Side-chain recognition between a nanobody and an MmcQ/YjbR family DNA-binding protein

The target, an MmcQ/YjbR family DNA-binding protein: MPPRALSRVRKLCLALPEAHEVEAWGEPTFRVRNKLFAMYADANNHHGGGRPAVWCKAAPVNQELLVRAAPERYFVPPYVGPSGWVGVYVDGSADWSELEDLLRDGYLLAAPPKLRALLDAPVSPGRKTRPLSRARKTR

The starting binder, a nanobody: QLQLVESGGGLVQAGGSMRLSCAASGSLSGYVVGWHRQAPGKQRELVAAILFGATAYDDSVKGRFTISRDNTKNTVYLQMNSLKVEDTAVYYCARSDRGYSRYGYWGQGTQVTVSS

The two are predicted to dock like this:
């Protein structure tokens, strides 16, 4: 059985348009059009210090603030850290609402413009009714 | 284009309090918002920043200033207590850019003058 935290991370990542999971380096990675935006690092990852975490693609200014403000929850992961990625511990102290926002932001950094537009578009404007050829003027 | 409008500045006696507001014409969700200040003859400096519930402060204002956000109003606040003459500056609200290490959107600034 996968850890509860991994199951939650999978749900959040795979809900994003065309997001898919690929195992790399022995870890679940999450990608859009093969661009990496998140990785789950289990407790045995030698860079995690015995704590499970999610490494999220992020803007450098976001990484800096989060790590400065809450170093008990956020860290600079190796390899991708210089690019602005942020590690988030998921060992029971995680704020899942904030993690969902962070994963969404990472996705938006990785996704091509057309997929970004799907996520940023208002959900309601194209759906006032489910037209069945109907709201159209008959001709 | 995102617009940021600061308000709440003015003249205050040392030891007093003042609250600044930064109203945004669009969403601030997922972006760092920072209050910056520039005193005469000085470089602009970050004073406080917020992202989600995480906040950070310059050491010169810790314990005196509080940054907060109301996402339902797209507004960020700076509560300034125990004001000192050296807090006199133009205060700017700024929002980060996605994917960059910088603030790409700035307000016009509001003057805060602390008299002795």
């Amino acid at each position: 059985m996968p850890p509860r935290a991994l199951s939650r991370v999978r749900k959040l990542c795979l809900a994003l348009p065309e997001a898919h999971e690929v195992e790399a380096w022995g870890e679940p990675t999450f990608r859009v059009r093969n661009k990496l935006f998140a990785m789950y690092a289990d407790a045995n990852n030698h860079h995690g210090g015995g704590r499970p975490a999610v490494w999220c693609k992020a803007a450098p200014v976001n990484q800096e603030l989060l790590v400065r403000a809450a170093p008990e929850r956020y860290f600079v992961p190796p390899y991708v850290g210089p690019s602005g990625w942020v590690g988030v511990y998921v060992d029971g102290s995680a704020d899942w609402s904030e993690l969902e926002d962070l994963l969404r932001d990472g996705y938006l950094l990785a996704a091509p413009p057309k997929l970004r537009a799907l996520l940023d578009a208002p959900v309601s404007p194209g759906r006032k009714t489910r037209p069945l050829s109907r709201a159209r003027k008959t001709r | 284009q995102l617009q940021l409008v600061e308000s709440g500045g003015g003249l205050v006696q040392a030891g007093g309090s003042m609250r600044l507001s930064c109203a945004a014409s669009g969403s601030l969700s997922g972006y760092v918002v920072g209050w910056h200040r520039q005193a005469p003859g000085k470089q602009r400096e970050l004073v406080a920043a917020i992202l989600f519930g995480a906040t950070a402060y310059d050491d010169s204002v810790k314990g005196r200033f509080t940054i907060s956000r109301d996402n339902t109003k797209n507004t960020v606040y700076l509560q300034m207590n125990s004001l000192k003459v050296e807090d006199t500056a133009v205060y700017y609200c700024a929002r980060s850019d996605r994917g960059y290490s910088r603030y790409g959107y700035w307000g016009q600034g509001t003057q805060v003058t602390v008299s002795s």

The site is mostly helical. One stretch of the target presents Val61, Asn62, Leu65, Leu66, Arg68 and Ala69. Another mixes the acidic Glu98, Asp101 and Asp105 with Leu102, Leu108 and Leu109. Numbering is sequential along each chain, not by an antibody scheme.

In the binder's CDR1, the Gly30 backbone hydrogen-bonds to target Asn62, and Val32 rests against target Val61, Asn62 and Leu65. CDR2 spans both stretches, while Arg98 in CDR3 reaches the second. All structures and binding outcomes here are predictions, with no experimental measurements behind them. Each candidate makes one or more swaps in the parent sequence, the best binder so far.

1. With p.Ile50Leu, p.Ala56Phe and p.Gly99Leu, predicted affinity for the target falls. Phe56 adds target Leu65 to its contact with Arg68, but binder Tyr57 loses its backbone hydrogen bond to that arginine. Leu50 still only grazes target Leu65, and Leu99 finds no stable partner. The lost bond may outweigh the added packing, though no single swap can be blamed.

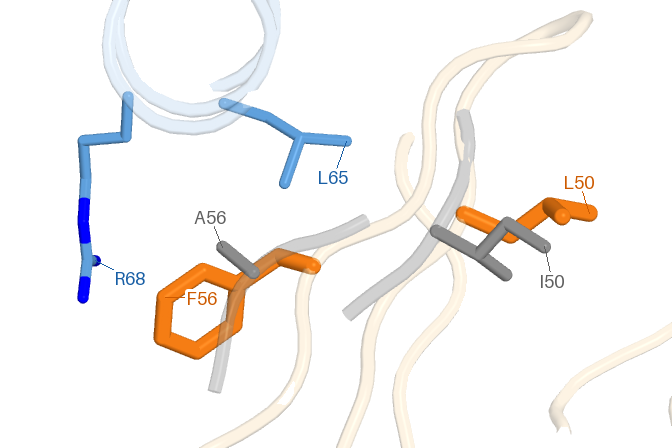
Swaps p.Ala56Phe and p.Ile50Leu near target Leu65 and Arg68, with old side chains gray, new ones orange and target residues blue. Dashes in these pictures mark polar contacts in a single prediction; the text counts only contacts that most of the models share.

2. The modelled interface for p.Arg98Phe is likely worse than that of the parent sequence. Arginine forms a salt bridge with target Asp105 while lying against Leu108 and Leu109. Phenylalanine keeps both leucines and reaches target Arg116, but the bridge disappears and the binder shifts. Nonpolar contact apparently cannot replace the charge pair.

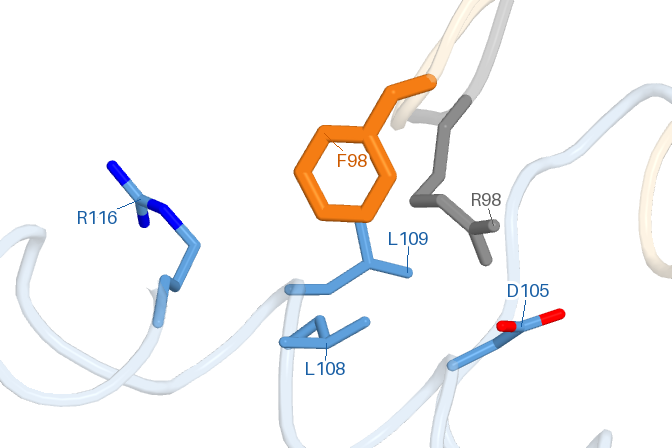
Swap p.Arg98Phe with target Asp105, Leu108, Leu109 and Arg116.

3. The takeaway for p.Leu51Asn, p.Arg98Ser and p.Tyr103Ile is that predicted binding deteriorates sharply. The candidate cannot be placed reliably, so its contacts are unknown. In the parent sequence, Leu51 nestles against target Asn62, Leu65 and Leu66, whereas Tyr103 merely brushes target Val61. Making position 51 polar while shortening position 98 plausibly removes two anchors at once.

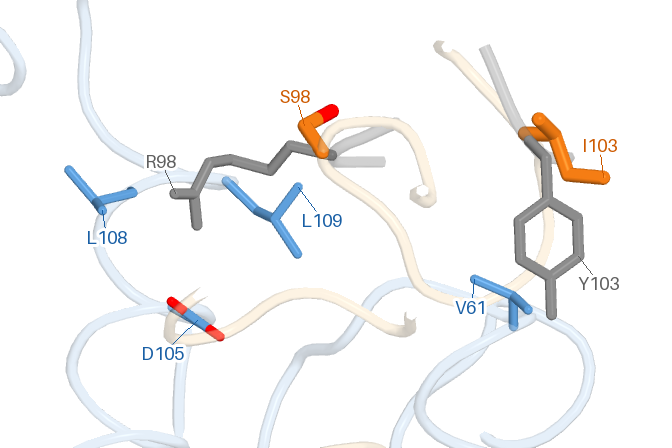
Swaps p.Arg98Ser and p.Tyr103Ile, overlaid on the parent pose, with target Val61, Asp105, Leu108 and Leu109.

4. Consider p.Arg98Met. Relative to the parent sequence, expected affinity is lowered. Methionine resembles arginine's flexible stem but carries no charge. It retains target Leu109 and loses both Leu108 and the Asp105 salt bridge, suggesting that a long chain alone is insufficient.

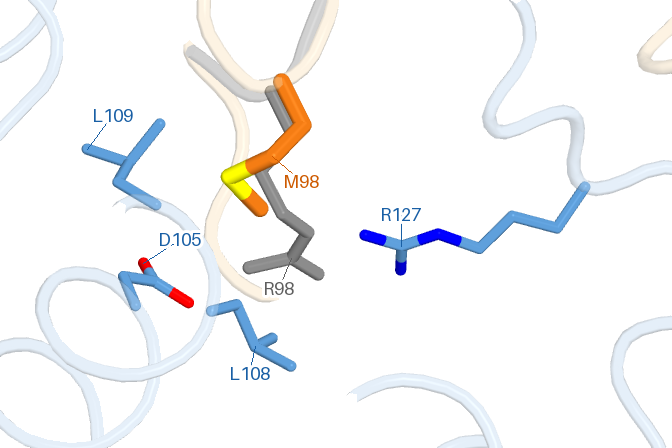
Swap p.Arg98Met, with the old binder overlaid on the new pose, near target Asp105, Leu108 and Leu109.

5. With p.Arg98Tyr, computed affinity falls steeply. No dependable binding geometry emerges. Tyrosine cannot reproduce the salt bridge to target Asp105, but the contacts do not explain why the penalty exceeds phenylalanine's.

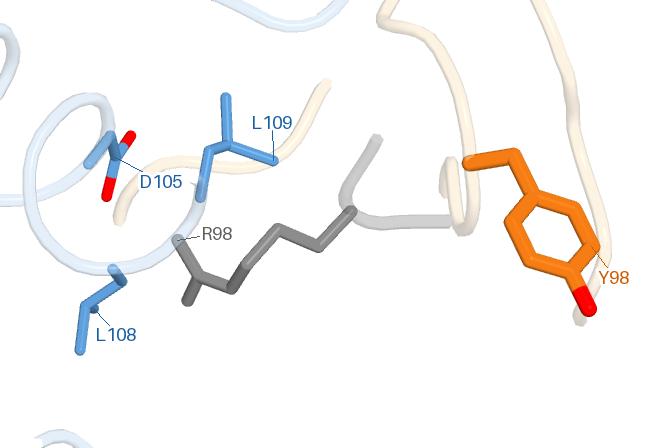
Swap p.Arg98Tyr, overlaid on the parent pose, with target Asp105, Leu108 and Leu109.

6. The predicted interface for p.Ala49Trp, p.Leu51Ala and p.Gly53Tyr is likely far worse than that of the parent sequence. Beforehand, binder Ala49 and Leu51 both meet target Leu65, and the Gly53 backbone bonds to target Glu98. Afterwards, the binder's placement is uncertain. Two large rings may crowd the interface while trimming Leu51 leaves a gap, but these effects cannot be separated.

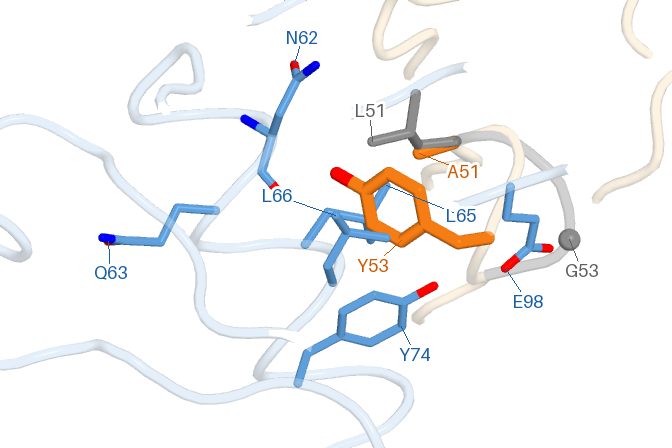
Swaps p.Leu51Ala and p.Gly53Tyr, overlaid on the parent pose, with target Asn62, Leu65, Leu66 and Glu98.

7. The takeaway for p.Ala54Val is that predicted binding improves. Alanine scarcely reaches target Leu65, Leu66 and Ala69, whereas valine settles against target Leu66 and Tyr74. Its extra methyl groups probably fill spare hydrophobic space, outweighing the loss of the contacts that binder Ala56 and Tyr57 make with target Arg68. Val54 joins the parent sequence.

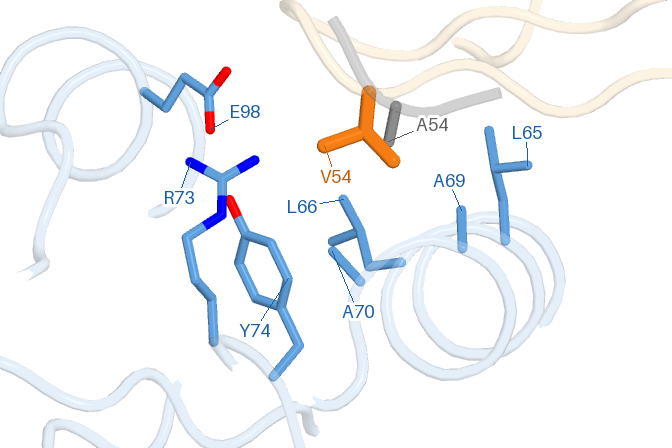
Swap p.Ala54Val with target Leu65, Leu66, Ala69 and Tyr74.

8. Consider p.Gly30His. Against the updated parent sequence, modelled affinity is lowered. Histidine touches target Asp101 and hydrogen-bonds to Asp105, but gives up glycine's backbone bond to target Asn62. That backbone interaction seems worth more than the new side-chain contacts.

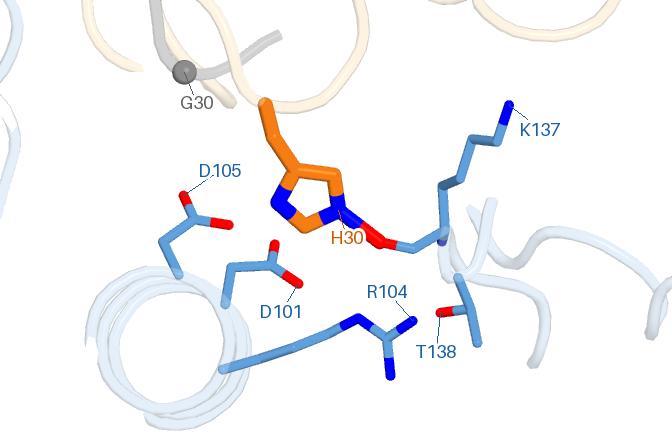
Swap p.Gly30His with target Asp101, Arg104 and Asp105.

9. With p.Leu51Phe, predicted affinity drops sharply. Leucine fits against target Asn62 and Leu66, while the phenylalanine candidate has no trustworthy bound arrangement. Both residues are hydrophobic, so the ring's size and rigidity are the likelier obstacles.

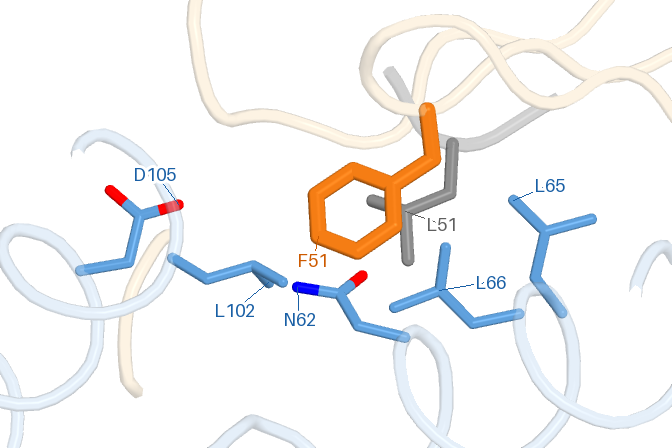
Swap p.Leu51Phe with target Asn62, Leu65, Leu66 and Leu102.

10. The computed interface for p.Gly30His, p.Phe52Lys and p.Gly53Asn is likely much poorer than that of the parent sequence. The new contacts cannot be assigned with confidence. His30 is already unfavorable alone, and removing the Phe52 ring from target Leu66, Glu98, Asp101 and Leu102 may add to the cost. The role of binder Asn53 is unresolved.

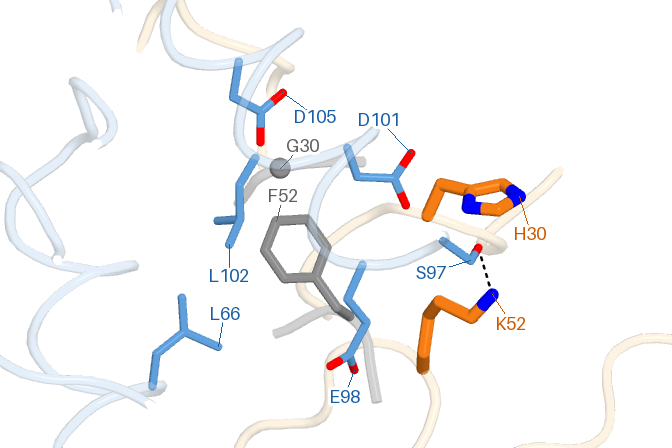
Swaps p.Phe52Lys and p.Gly30His with target Leu66, Glu98, Asp101, Leu102 and Asp105.

11. For p.Ile50Tyr, p.Leu51Ile and p.Thr55Phe, the takeaway is that expected binding deteriorates. Ile51 covers target Asn62, Leu65 and Leu66, but neither new ring gains a real hold. The binder shifts and picks up contacts elsewhere, while its Gly30 loses the bond to target Asn62 and its Val32 leaves target Val61 and Asn62. Loosening CDR1 may account for the decline.

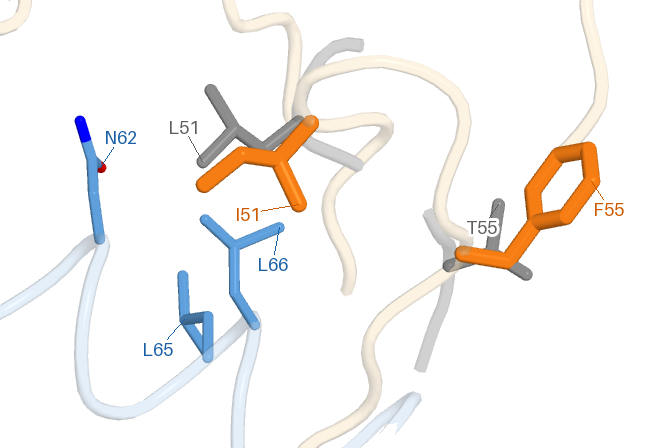
Swaps p.Leu51Ile and p.Thr55Phe with target Asn62, Leu65 and Leu66.

12. Consider p.Phe52Tyr. Relative to the parent sequence, predicted affinity is raised. The ring stays against target Asp101 and Leu102, gives up packing with Leu66 and Glu98, and gains a hydrogen bond to target Asp105. A hydroxyl-bearing ring appears well suited to this mixed acidic and nonpolar surface. Tyr52 is carried forward with Val54.

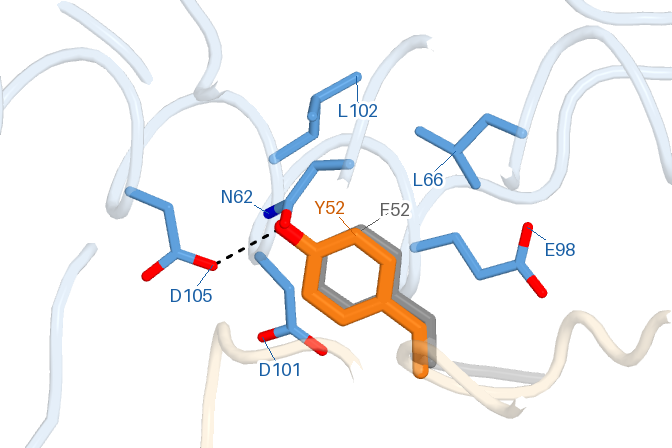
Swap p.Phe52Tyr with target Glu98, Asp101, Leu102 and Asp105.

13. With p.Gly30Asp, modelled affinity falls a long way. The backbone bond to target Asn62 is lost. Aspartate forms a salt bridge with target Arg104 but lies close to target Asp101 and Asp105, where repulsion probably compounds the loss.

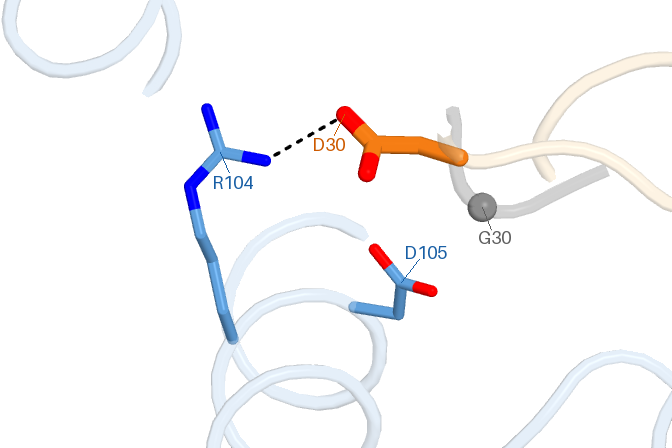
Swap p.Gly30Asp with target Arg104 and Asp105.

14. The predicted interface for p.Tyr52Lys is likely far worse than that of the parent sequence. Lysine touches target Asp101 without forming a salt bridge, and loses target Leu102 and the bond to Asp105. The binder moves, drawing its Ala49 away from target Leu65. Even beside acids, positive charge seems a poor substitute for the ring.

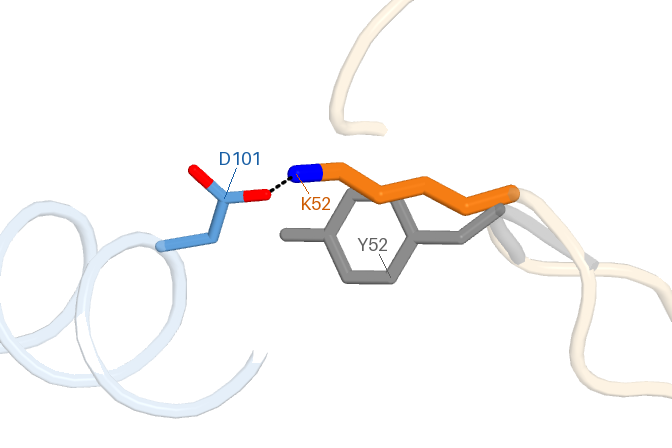
Swap p.Tyr52Lys, with the old binder overlaid on the new pose, near target Asp101.

15. The takeaway for p.Gly30Glu is that computed binding deteriorates. The bond to target Asn62 again disappears, and the carboxylate approaches the like charge of target Asp120. Glutamate's longer reach may let it escape target Asp101 and Asp105, which would explain a smaller penalty than aspartate's.

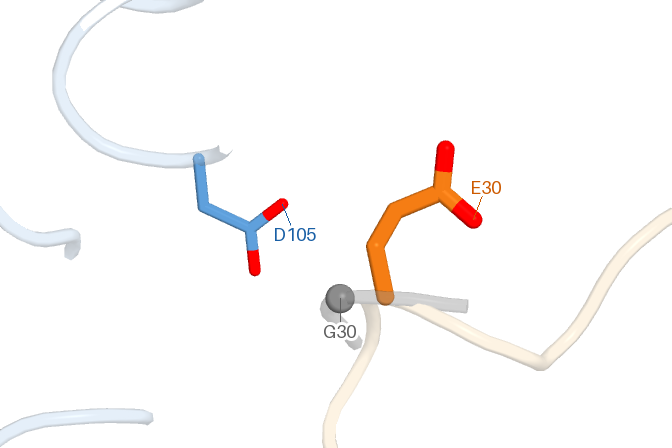
Swap p.Gly30Glu with target Asp105.

16. Consider p.Gly30Asn, p.Leu51His and p.Gly53Arg. Expected affinity is greatly lowered. Asn30 lacks the bond to target Asn62, His51 keeps only target Leu65, and Arg53 has no lasting partner. Binder Tyr52 and Arg98 also lose target Leu102 and Leu109, respectively. Eroded hydrophobic packing is a plausible cause, though each swap's share is unknown.

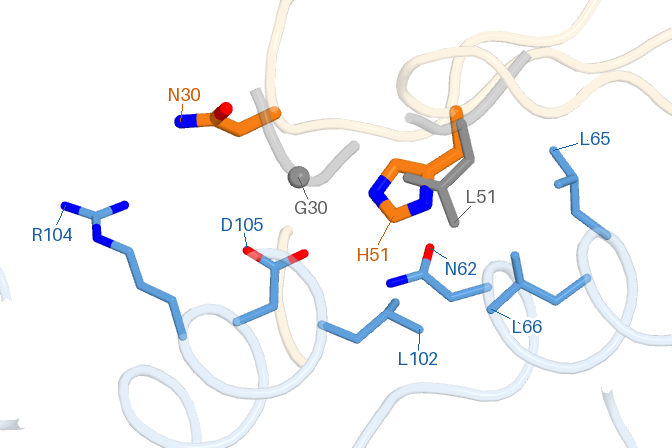
Swaps p.Leu51His and p.Gly30Asn with target Asn62, Leu65, Leu66, Arg104 and Asp105.

17. With p.Tyr52Asp, predicted affinity falls. Aspartate keeps none of tyrosine's contacts with target Asp101, Leu102 and Asp105, and the binder docks differently. Loss of the ring is the probable link with the lysine candidate, but the contacts leave aspartate's milder penalty unexplained.

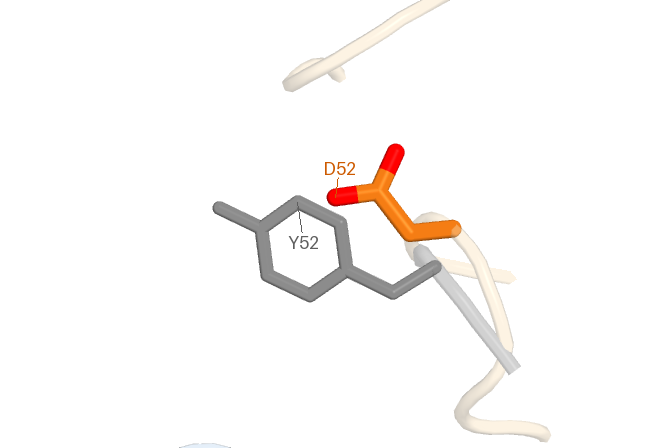
Swap p.Tyr52Asp, with the old binder overlaid on the new pose and no target residue near enough to draw.

18. The modelled interface for p.Gly53His, p.Thr55Ser and p.Asp58Trp is likely better than that of the parent sequence. Trp58 lies against target Arg68, which aspartate hardly reaches, and binder Ala56 gains packing with target Arg68 and Ala69. His53 and Ser55 only skim target Glu98 and Ala69, like their predecessors. An indole face suits arginine's flat cationic group and may explain the gain, although this swap is not tested alone. All three are kept.

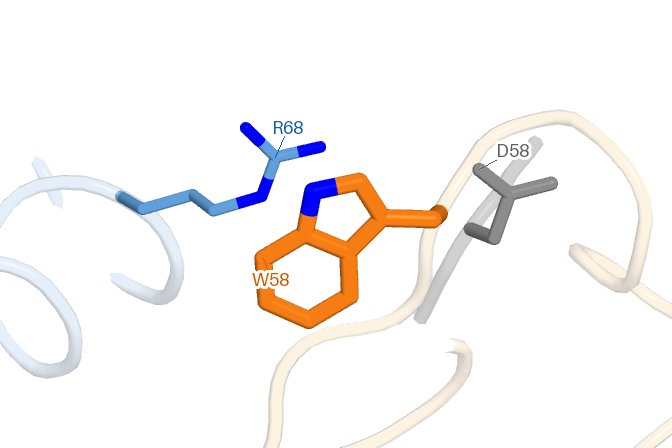
Swap p.Asp58Trp with target Arg68.

The best design is candidate 18, combining p.Phe52Tyr, p.Gly53His, p.Ala54Val, p.Thr55Ser and p.Asp58Trp. Its interface is confidently modelled, and its predicted binding is far better than the starting nanobody's.

Its sequence: QLQLVESGGGLVQAGGSMRLSCAASGSLSGYVVGWHRQAPGKQRELVAAILYHVSAYWDSVKGRFTISRDNTKNTVYLQMNSLKVEDTAVYYCARSDRGYSRYGYWGQGTQVTVSS

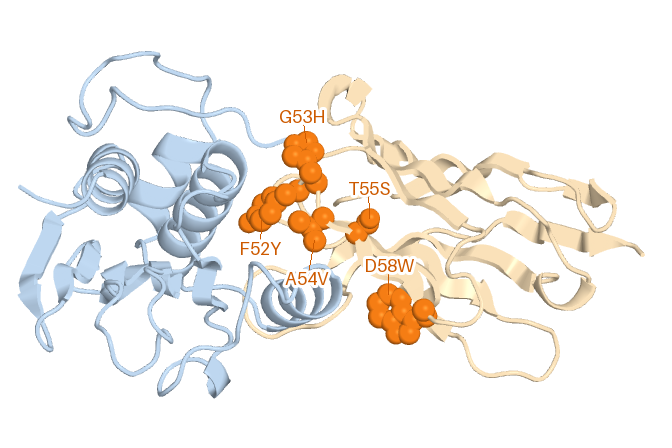
The whole final complex, with the target pale blue, the binder pale orange and side chains that differ from the start as orange spheres.

The predictions favor a closely fitted nonpolar surface over target Leu65 and Leu66, supplied by binder Val32, Ala49, Leu51 and Val54. At binder position 52 they favor an aromatic ring able to hydrogen-bond to target Asp105. Tryptophan at 58, against target Arg68, is supported only in company with binder His53 and Ser55.

They also favor keeping binder Gly30, with its backbone bond to target Asn62, and binder Arg98, against target Leu108 and Leu109. Arginine outperforms every replacement tried, although its salt bridge is absent from the final model, so that bond may not be the whole reason. The changes to avoid, on these predictions, are a side chain at binder position 30 (especially aspartate), a bulky ring at 51, either charge at 52 and a neutral replacement at 98.